The surface that this binder covers is an exposed patch of neighboring β-strands, greasy in the middle and charged around the rim. It belongs to a Tat pathway signal protein from Hyphomicrobiales, and the sequence used here may be only one domain of it.

Target sequence: MKTLFATTIAVFSILSQVASADDKAPVLSLELNKLAKSESGCLATFMVKNGFEAPLEKVAFEIVLFNGDGLVDRMMVLDFSPLSTGKTRVRQFDLAGADCNSISRVLINDAAACKGASVAATACLESLETNARPDVEFGS

The binder is a nanobody, a single antibody domain that reaches its target mainly through three loops, CDR1 to CDR3.

Starting nanobody sequence: QVQLVESGGGLVRTGGSLRLSCAASGSDLSGSFFKWYRQAPGLQREWIATIVDTGLTYYASSVEGRFTGSRENEETVYLYLNNLEPEDTAVYYCEVINARTLQSYWGQGTQVTVSS

Predicted starting complex, target first:
Amino acid sequence: MKTLFATTIAVFSILSQVASADDKAPVLSLELNKLAKSESGCLATFMVKNGFEAPLEKVAFEIVLFNGDGLVDRMMVLDFSPLSTGKTRVRQFDLAGADCNSISRVLINDAAACKGASVAATACLESLETNARPDVEFGS
Amino acid sequence: QVQLVESGGGLVRTGGSLRLSCAASGSDLSGSFFKWYRQAPGLQREWIATIVDTGLTYYASSVEGRFTGSRENEETVYLYLNNLEPEDTAVYYCEVINARTLQSYWGQGTQVTVSS
């Protein structure tokens, strides 16, 4: 009667460590943090974070303020330059002549500048995330 | 009513320099923005510089380091074009924007031609 030799092949399981790449798209985060009355108008406090993988040498936005009737009140440029890789920065801008209580919307109308190594000129708007702490519509 | 006139265009050799002027006249221009654009034959108009009310200037990457914008006063801005290349050949336009209303006005353009 034939004896079957079972050859046990020891399979050495190499555990492949799958590098957990964080697939989050790079983002530029911009928060309208506070509006406070000032002697010349309205002091706006912003918090900005450079979530790109490169420094931003230039980053500035054309913004449009809308009044309580929803009409255009003024355009201005807010300049956040420069922002090191991963930098969070607080910047304040005096919105001269603006009444804090009458601002209904802050529109990011265009990028006045967007420059960094391997950062496309369109990236500061296309990868922009916005939020507001005050009761004001804020964003693109 | 605001009117703009660009000037200072012309023919220049590769590596040459020009100064463009944009003179605005009419209503109150205080707080206004100026923008420079160009349009090469068969291409879309390209933004190249923004001069804000304080005279601070922002540039497109295609011209930064070679072109310099400046503001003489509320009515007049300049664009200094340096290290010109044939690819800079275009009609250059100026726009003035009322920062309170966003009403904008355009000039007729000034031709810049850069020869090899």
């Amino acid at each position: 009667m034939k004896t079957l030799f079972a050859t046990t092949i020891a399979v050495f399981s190499i555990l492949s460590q799958v590098a957990s790449a964080d697939d989050k798209a790079p983002v530029l985060s911009l928060e309208l943090n506070k509006l406070a009355k000032s002697e010349s108008g309205c002091l706006a406090t912003f918090m900005v974070k450079n979530g790109f993988e490169a420094p931003l040498e230039k980053v500035a936005f054309e913004i449009v303020l809308f009044n309580g009737d929803g009409l255009v009140d003024r355009m201005m440029v807010l300049d956040f330059s420069p922002l090191s890789t991963g930098k969070t920065r607080v910047r304040q801008f005096d919105l001269a002549g603006a009444d804090c209580n009458s601002i209904s919307r802050v529109l990011i109308n265009d990028a006045a500048a967007c420059k960094g190594a391997s950062v496309a000129a369109t990236a500061c708007l296309e990868s922009l995330e916005t939020n507001a702490r005050p009761d004001v519509e804020f964003g693109s | 009513q605001v009117q703009l006139v660009e000037s200072g265009g012309g023919l220049v050799r590769t590596g040459g320099s020009l100064r463009l002027s944009c003179a605005a006249s009419g209503s109150d221009l205080s707080g206004s923005f100026f923008k420079w654009y160009r349009q090469a034959p068969g291409l879309q108009r390209e933004w190249i510089a923004t001069i804000v009310d304080t005279g601070l200037t922002y540039y497109a990457s295609s011209v930064e380091g070679r072109f310099t914008g400046s503001r003489e006063n509320e009515e007049t801005v300049y664009l200094y074009l340096n290290n010109l290349e044939p690819e800079d050949t275009a009609v250059y336009y100026c726009e003035v924007i009322n920062a309170r209303t966003l009403q904008s006005y355009w000039g007729q353009g000034t031709q810049v031609t850069v020869s090899s």

Both chains are numbered sequentially, so the nanobody's numbers may differ from standard antibody schemes. The structures are computed models, and every effect on binding is a model's estimate from the predicted interface, not a measurement.

On the target, M75, M76 and V77 form a hydrophobic strip, with A60, A112 and A113 offering a flat, small-residue surface beside it. Around them lie the acids E62, D73 and D79 and the bases K58, R74 and K115. In the starting model, binder F33 (CDR1) covers the strip, and binder Y58 (CDR2) lies over the alanines and hydrogen-bonds to D79. Binder K35 pairs with E62, and binder E64, in the framework, pairs with K115. In CDR3, A99 makes a backbone-to-backbone hydrogen bond with M75, R100 forms a salt bridge with D73, and L102 sits against V64, V72 and M75.

The first candidate carries the substitution A99S, in CDR3. It comes out ahead in the prediction and becomes the parent sequence. Alanine's backbone hydrogen bond with M75 is kept by serine, and no new contact appears. The contacts therefore don't explain the gain; they show only that a small polar side chain is tolerated here.

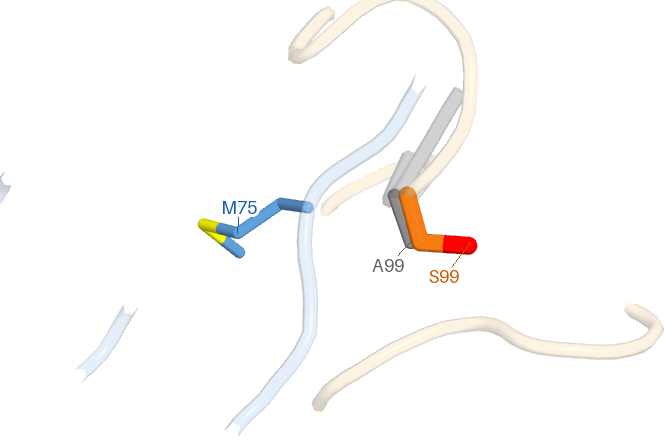
Close-up of A99S beside target residue M75, with the old side chain in gray, the new one orange and the target's residues blue. Dashes in these pictures mark polar contacts in a single prediction; the text follows the consensus of the predictions, so the two can differ.

Next door, N98V replaces a polar CDR3 side chain with a hydrophobic one. This candidate is level with the parent in silico, so the parent stays. Neither asparagine nor valine has a steady contact with the target, which fits the flat result. The S99 side chain does gain a hydrogen bond to the backbone of M75, but with no visible benefit to the predicted ranking.

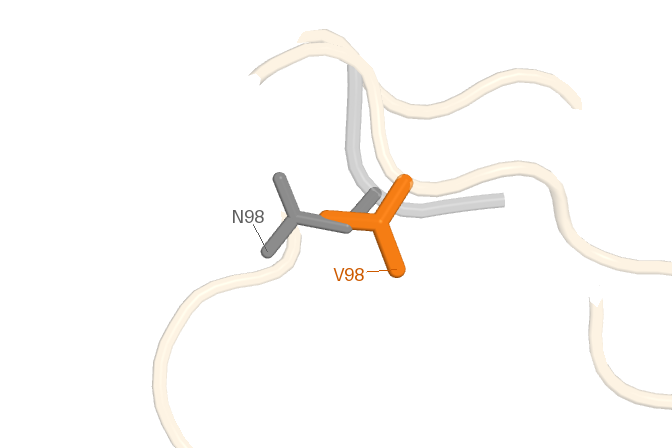
Close-up of N98V, with no target residue near enough to be drawn.

The next candidate combines F33V/Y58R/I97H, touching all three CDRs. It falls far behind in the prediction and is set aside. In the parent, F33 covers M75, M76 and V77, Y58 spans the alanine surface and reaches D79, and I97 only grazes M75. The model has no reliable placement for the variant, so its new contacts can't be read. Trading two aromatic rings and an aliphatic side chain for a smaller or more polar set probably weakens the hydrophobic core, but the trial can't say which change matters most.

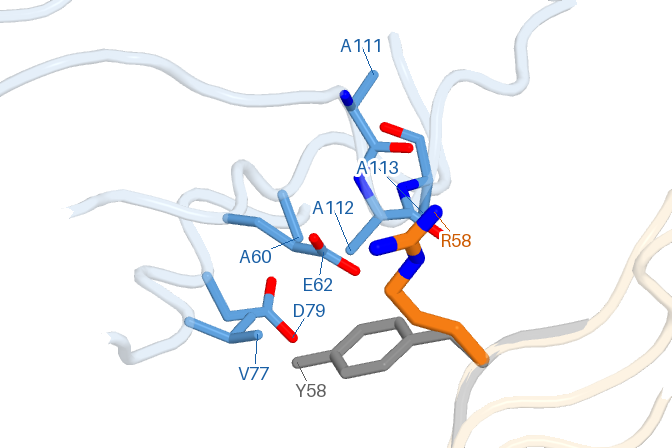
Close-up of Y58R, laid onto the earlier design's pose, near target residues A60, V77, D79, A112 and A113.

R100L puts a neutral side chain at a charged CDR3 position. The candidate underperforms in silico by a wide margin, and the parent is unchanged. R100 has a salt bridge with D73, a hydrogen bond to that residue's backbone, and packing against R74. L100 retains only the packing. Losing the charge pairing with D73 is the likely reason, even though leucine also removes an awkward like-charge approach to R74.

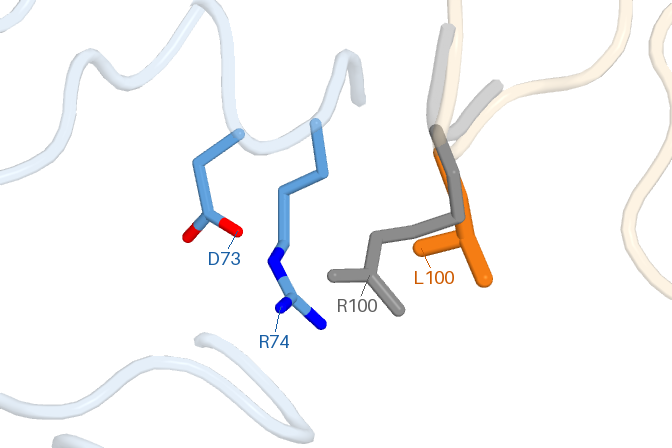
Close-up of R100L near target residues D73 and R74.

In CDR2, V52T exchanges a hydrophobic side chain for a polar one of similar size. The candidate outperforms the parent in silico and replaces it, so the parent sequence now holds A99S and V52T. V52 rests on V77, and T52 does the same. With that contact intact, the similar shape may explain why the swap is tolerated, but nothing in the contacts explains the improvement.

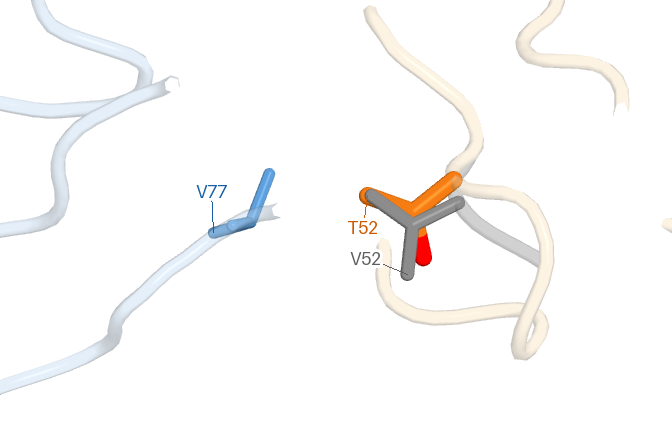
Close-up of V52T against target residue V77.

Three adjacent CDR3 positions change together in R100L/T101R/L102A. In the prediction this candidate comes out far behind, and it is not carried forward. The parent has R100 paired with D73, T101 without a steady contact, and L102 against V64, V72 and M75. The variant's position on the target is too uncertain for its contacts to be interpreted. Loss of the R100 charge is a plausible contributor, since R100L alone was also poor, but this trial doesn't separate it from the other two.

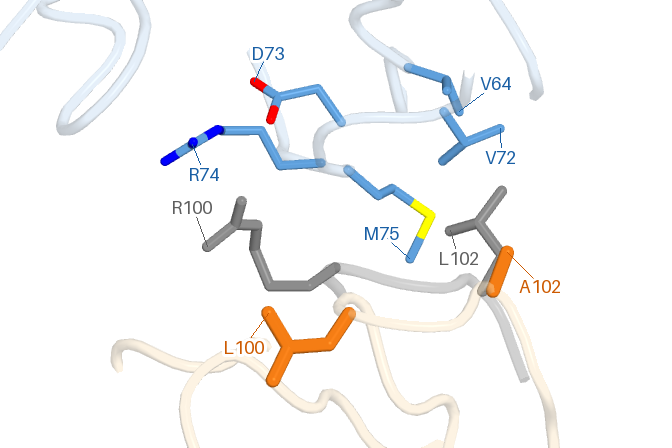
Close-up of R100L and L102A, laid onto the earlier design's pose, near target residues V64, V72, D73, R74 and M75.

R100L is then tested alone again, now in the parent with T52. Once more the candidate is far behind in silico, and the parent stands. The pattern repeats: leucine still packs against R74, while the salt bridge and hydrogen bond to D73 vanish. A salt bridge between binder E64 and target K58 also disappears. The missing charge at position 100 remains the simplest explanation, and the T52 background doesn't rescue it.

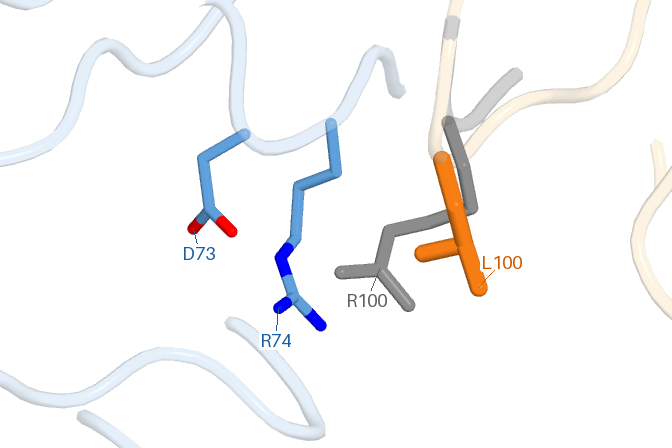
Close-up of R100L in the updated parent, near target residues D73 and R74.

R100E reverses the charge at the same position. This candidate, too, trails the parent by a large margin in the prediction and is dropped. Where arginine pairs with D73, glutamate makes only marginal contact with V72, D73 and R74, and Y58 loses its packing on D79. Acid facing acid at D73 is probably unfavorable, and the nearby R74 doesn't compensate.

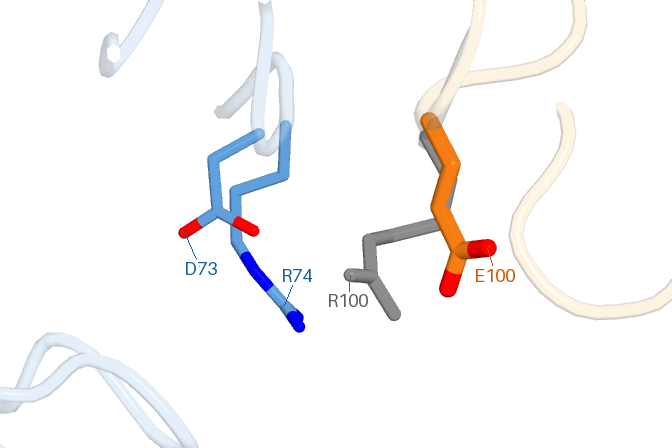
Close-up of R100E near target residues D73 and R74.

N98V/T101R/L102A keeps R100 and changes three other CDR3 positions. It comes out ahead in the prediction, and all three substitutions join the parent sequence. V98, like N98, lacks a steady contact. R101 gains a backbone-to-backbone hydrogen bond with D73, while A102 keeps only the M75 part of leucine's packing. Elsewhere, F33 now reaches E62, L56 reaches D79 and Y58 reaches K58. In exchange, Y58 leaves V77, E64 loses its salt bridge with K58, and R100 loses its hydrogen bond to the D73 backbone. The new contacts may outweigh the lost ones, but the gain belongs to the set, not to any one member.

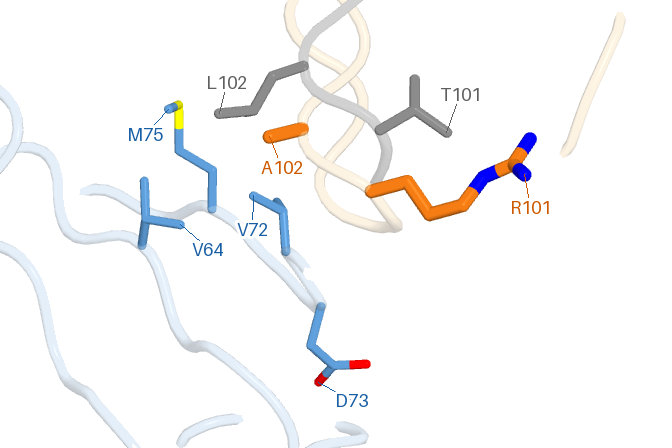
Close-up of T101R and L102A near target residues V64, V72, D73 and M75.

Attention returns to CDR2 with Y58P. The candidate comes out behind in the prediction, so the parent is retained. Y58 lies across K58, A60, D79, A112 and A113 and hydrogen-bonds to D79; P58 touches only A113. L56 and the backbone of T57 pick up contacts with target K58, while E64 loses its packing on K115. Proline is likely too small to replace the broad ring and has no hydroxyl to bond with D79.

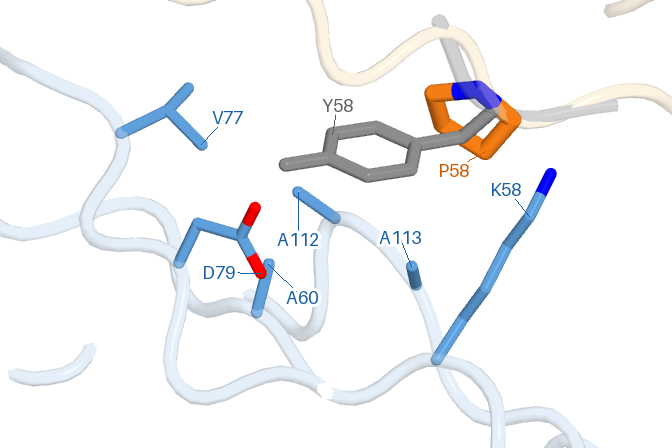
Close-up of Y58P near target residues K58, A60, V77, D79, A112 and A113.

Y58N offers a smaller polar side chain at that position. It also underperforms in silico, and the parent holds. N58 packs on A112 and A113, and its side chain hydrogen-bonds to the backbone of A112, but tyrosine's contacts with K58, A60 and D79 are gone. As with proline, L56 and T57 gain contacts with K58 and E64 loses packing on K115. One new hydrogen bond apparently doesn't make up for the lost aromatic surface.

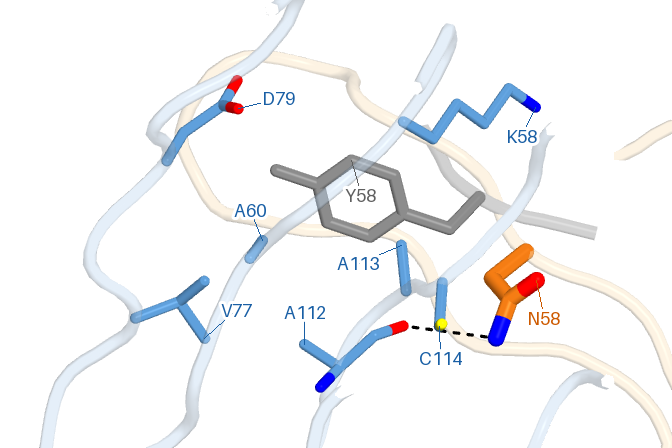
Close-up of Y58N near target residues K58, A60, D79, A112 and A113.

S99A restores the original residue at position 99, now in the changed CDR3. The candidate drops far behind in the prediction and is rejected. In the parent, S99 bonds to M75 through its backbone and also, through its side chain, to the M75 backbone. Alanine can't make the second bond, which may contribute. The modelled placement is unreliable, however, so the size of the loss remains unexplained.

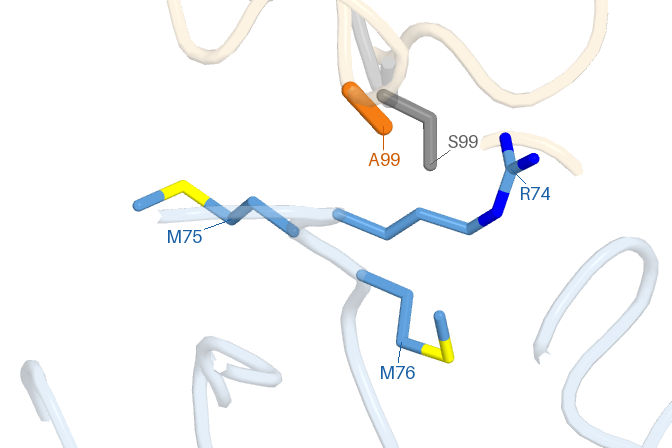
Close-up of S99A, laid onto the earlier design's pose, near target residues R74, M75 and M76.

S99H enlarges the same side chain and keeps it polar. It is far behind the parent in silico, and the parent stays. H99 preserves both hydrogen bonds to M75 and adds packing on R74 and M76, and A102 also gains R74. Yet R101 loses its backbone bond with D73, Y58 its packing on A112, and E64 its packing on K115. The bulk of histidine may disturb its surroundings, so that local gains come at the expense of the wider interface.

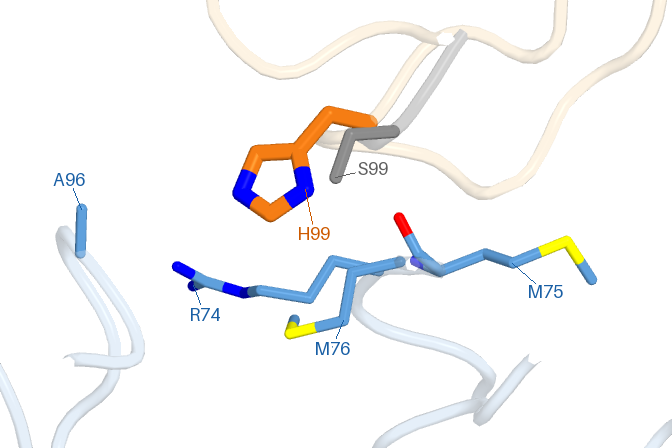
Close-up of S99H near target residues R74, M75, M76 and A96.

A102T adds size and a hydroxyl in CDR3. The prediction puts this candidate far behind, and it is discarded. A102 packs only on M75; T102 touches V72 and R74 as well. Despite that, R101 loses its backbone bond with D73. The larger side chain may fit this version of the loop less well, a reminder that more packing at one position needn't mean a better interface.

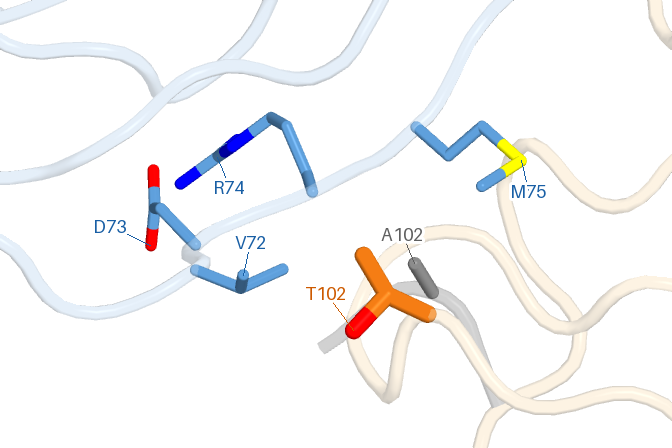
Close-up of A102T near target residues V72, D73, R74 and M75.

L56H/S99Y/A102V changes one CDR2 residue and two in CDR3. In silico it lags far behind, and the parent is kept. The parent's L56 packs on D79, S99 holds M75 by hydrogen bonds, and A102 packs on M75. The variant has no dependable modelled position from which to read replacements. Added bulk at 99 and 102 is a reasonable suspect, given S99H and A102T, but the share due to each substitution is unknown.

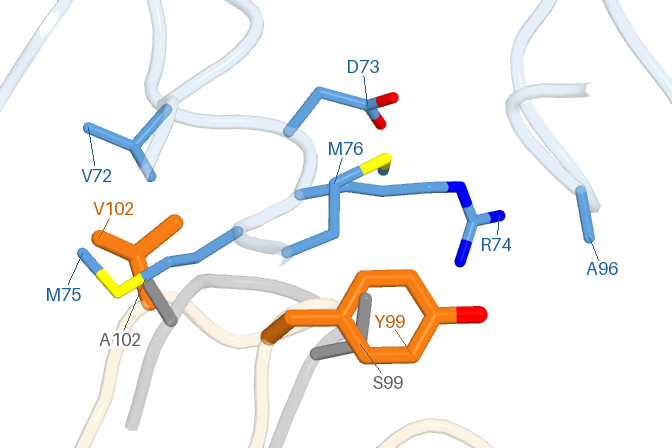
Close-up of S99Y and A102V, laid onto the earlier design's pose, near target residues V72, R74, M75, M76 and A96.

F33V trims the aromatic side chain in CDR1. The candidate comes out behind in the prediction, leaving the parent in place. F33 spans E62, M75, M76 and V77, whereas V33 reaches only M75. Packing by E64 on K115 and by A102 on M75 is lost too. Valine is still hydrophobic, so the likely shortfall is its size: it can't cover the strip as phenylalanine does.

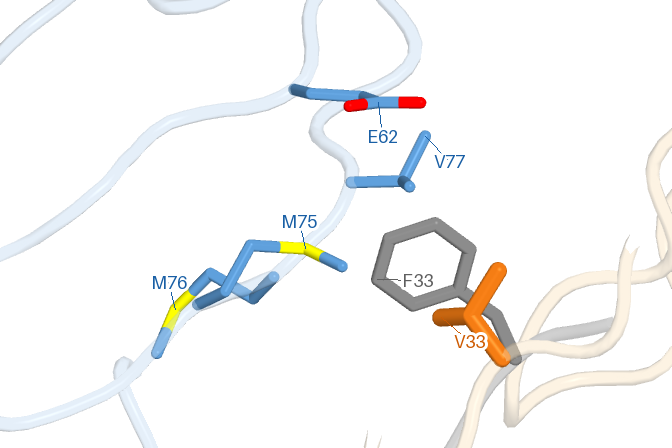
Close-up of F33V near target residues E62, M75, M76 and V77.

The best design overall is therefore the parent carrying V52T, N98V, A99S, T101R and L102A, which is predicted to be far better than the starting nanobody.

Best design sequence: QVQLVESGGGLVRTGGSLRLSCAASGSDLSGSFFKWYRQAPGLQREWIATITDTGLTYYASSVEGRFTGSRENEETVYLYLNNLEPEDTAVYYCEVIVSRRAQSYWGQGTQVTVSS

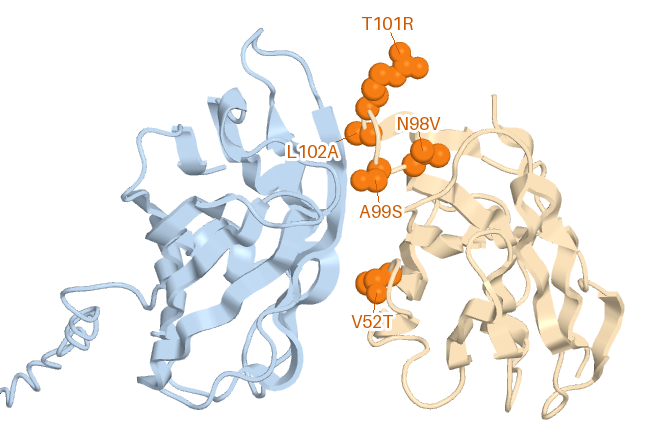
The whole final complex, with the target pale blue, the binder pale orange, and the side chains that differ from the start shown as orange spheres.

Taken together, the predictions favor a binder that covers the M75–V77 strip with a broad aromatic side chain at position 33, since valine there falls short. They favor tyrosine at 58, where ring and hydroxyl together serve the alanine surface and D79; proline and asparagine each give up much of that contact. Position 99 favors a small polar residue: serine beats alanine in both backgrounds, and histidine fares badly despite keeping the bonds to M75. Position 52 accepts threonine over V77, for reasons the contacts don't reveal.

At position 100, the predictions favor arginine near D73 over leucine or glutamate. That was tested only before T101R and L102A arrived, and R100 is no longer a clear contact in the final model, so its role there is open. Arginine at 101 and alanine at 102 are supported as part of a set, with threonine at 102 doing worse in that context. K35 opposite E62 and E64 opposite K115 are sensible charge pairs to keep, though neither was varied. What to avoid, on this evidence, is shrinking the aromatics, placing an acid beside D73, or adding bulk at 99 or 102 simply to gain contacts.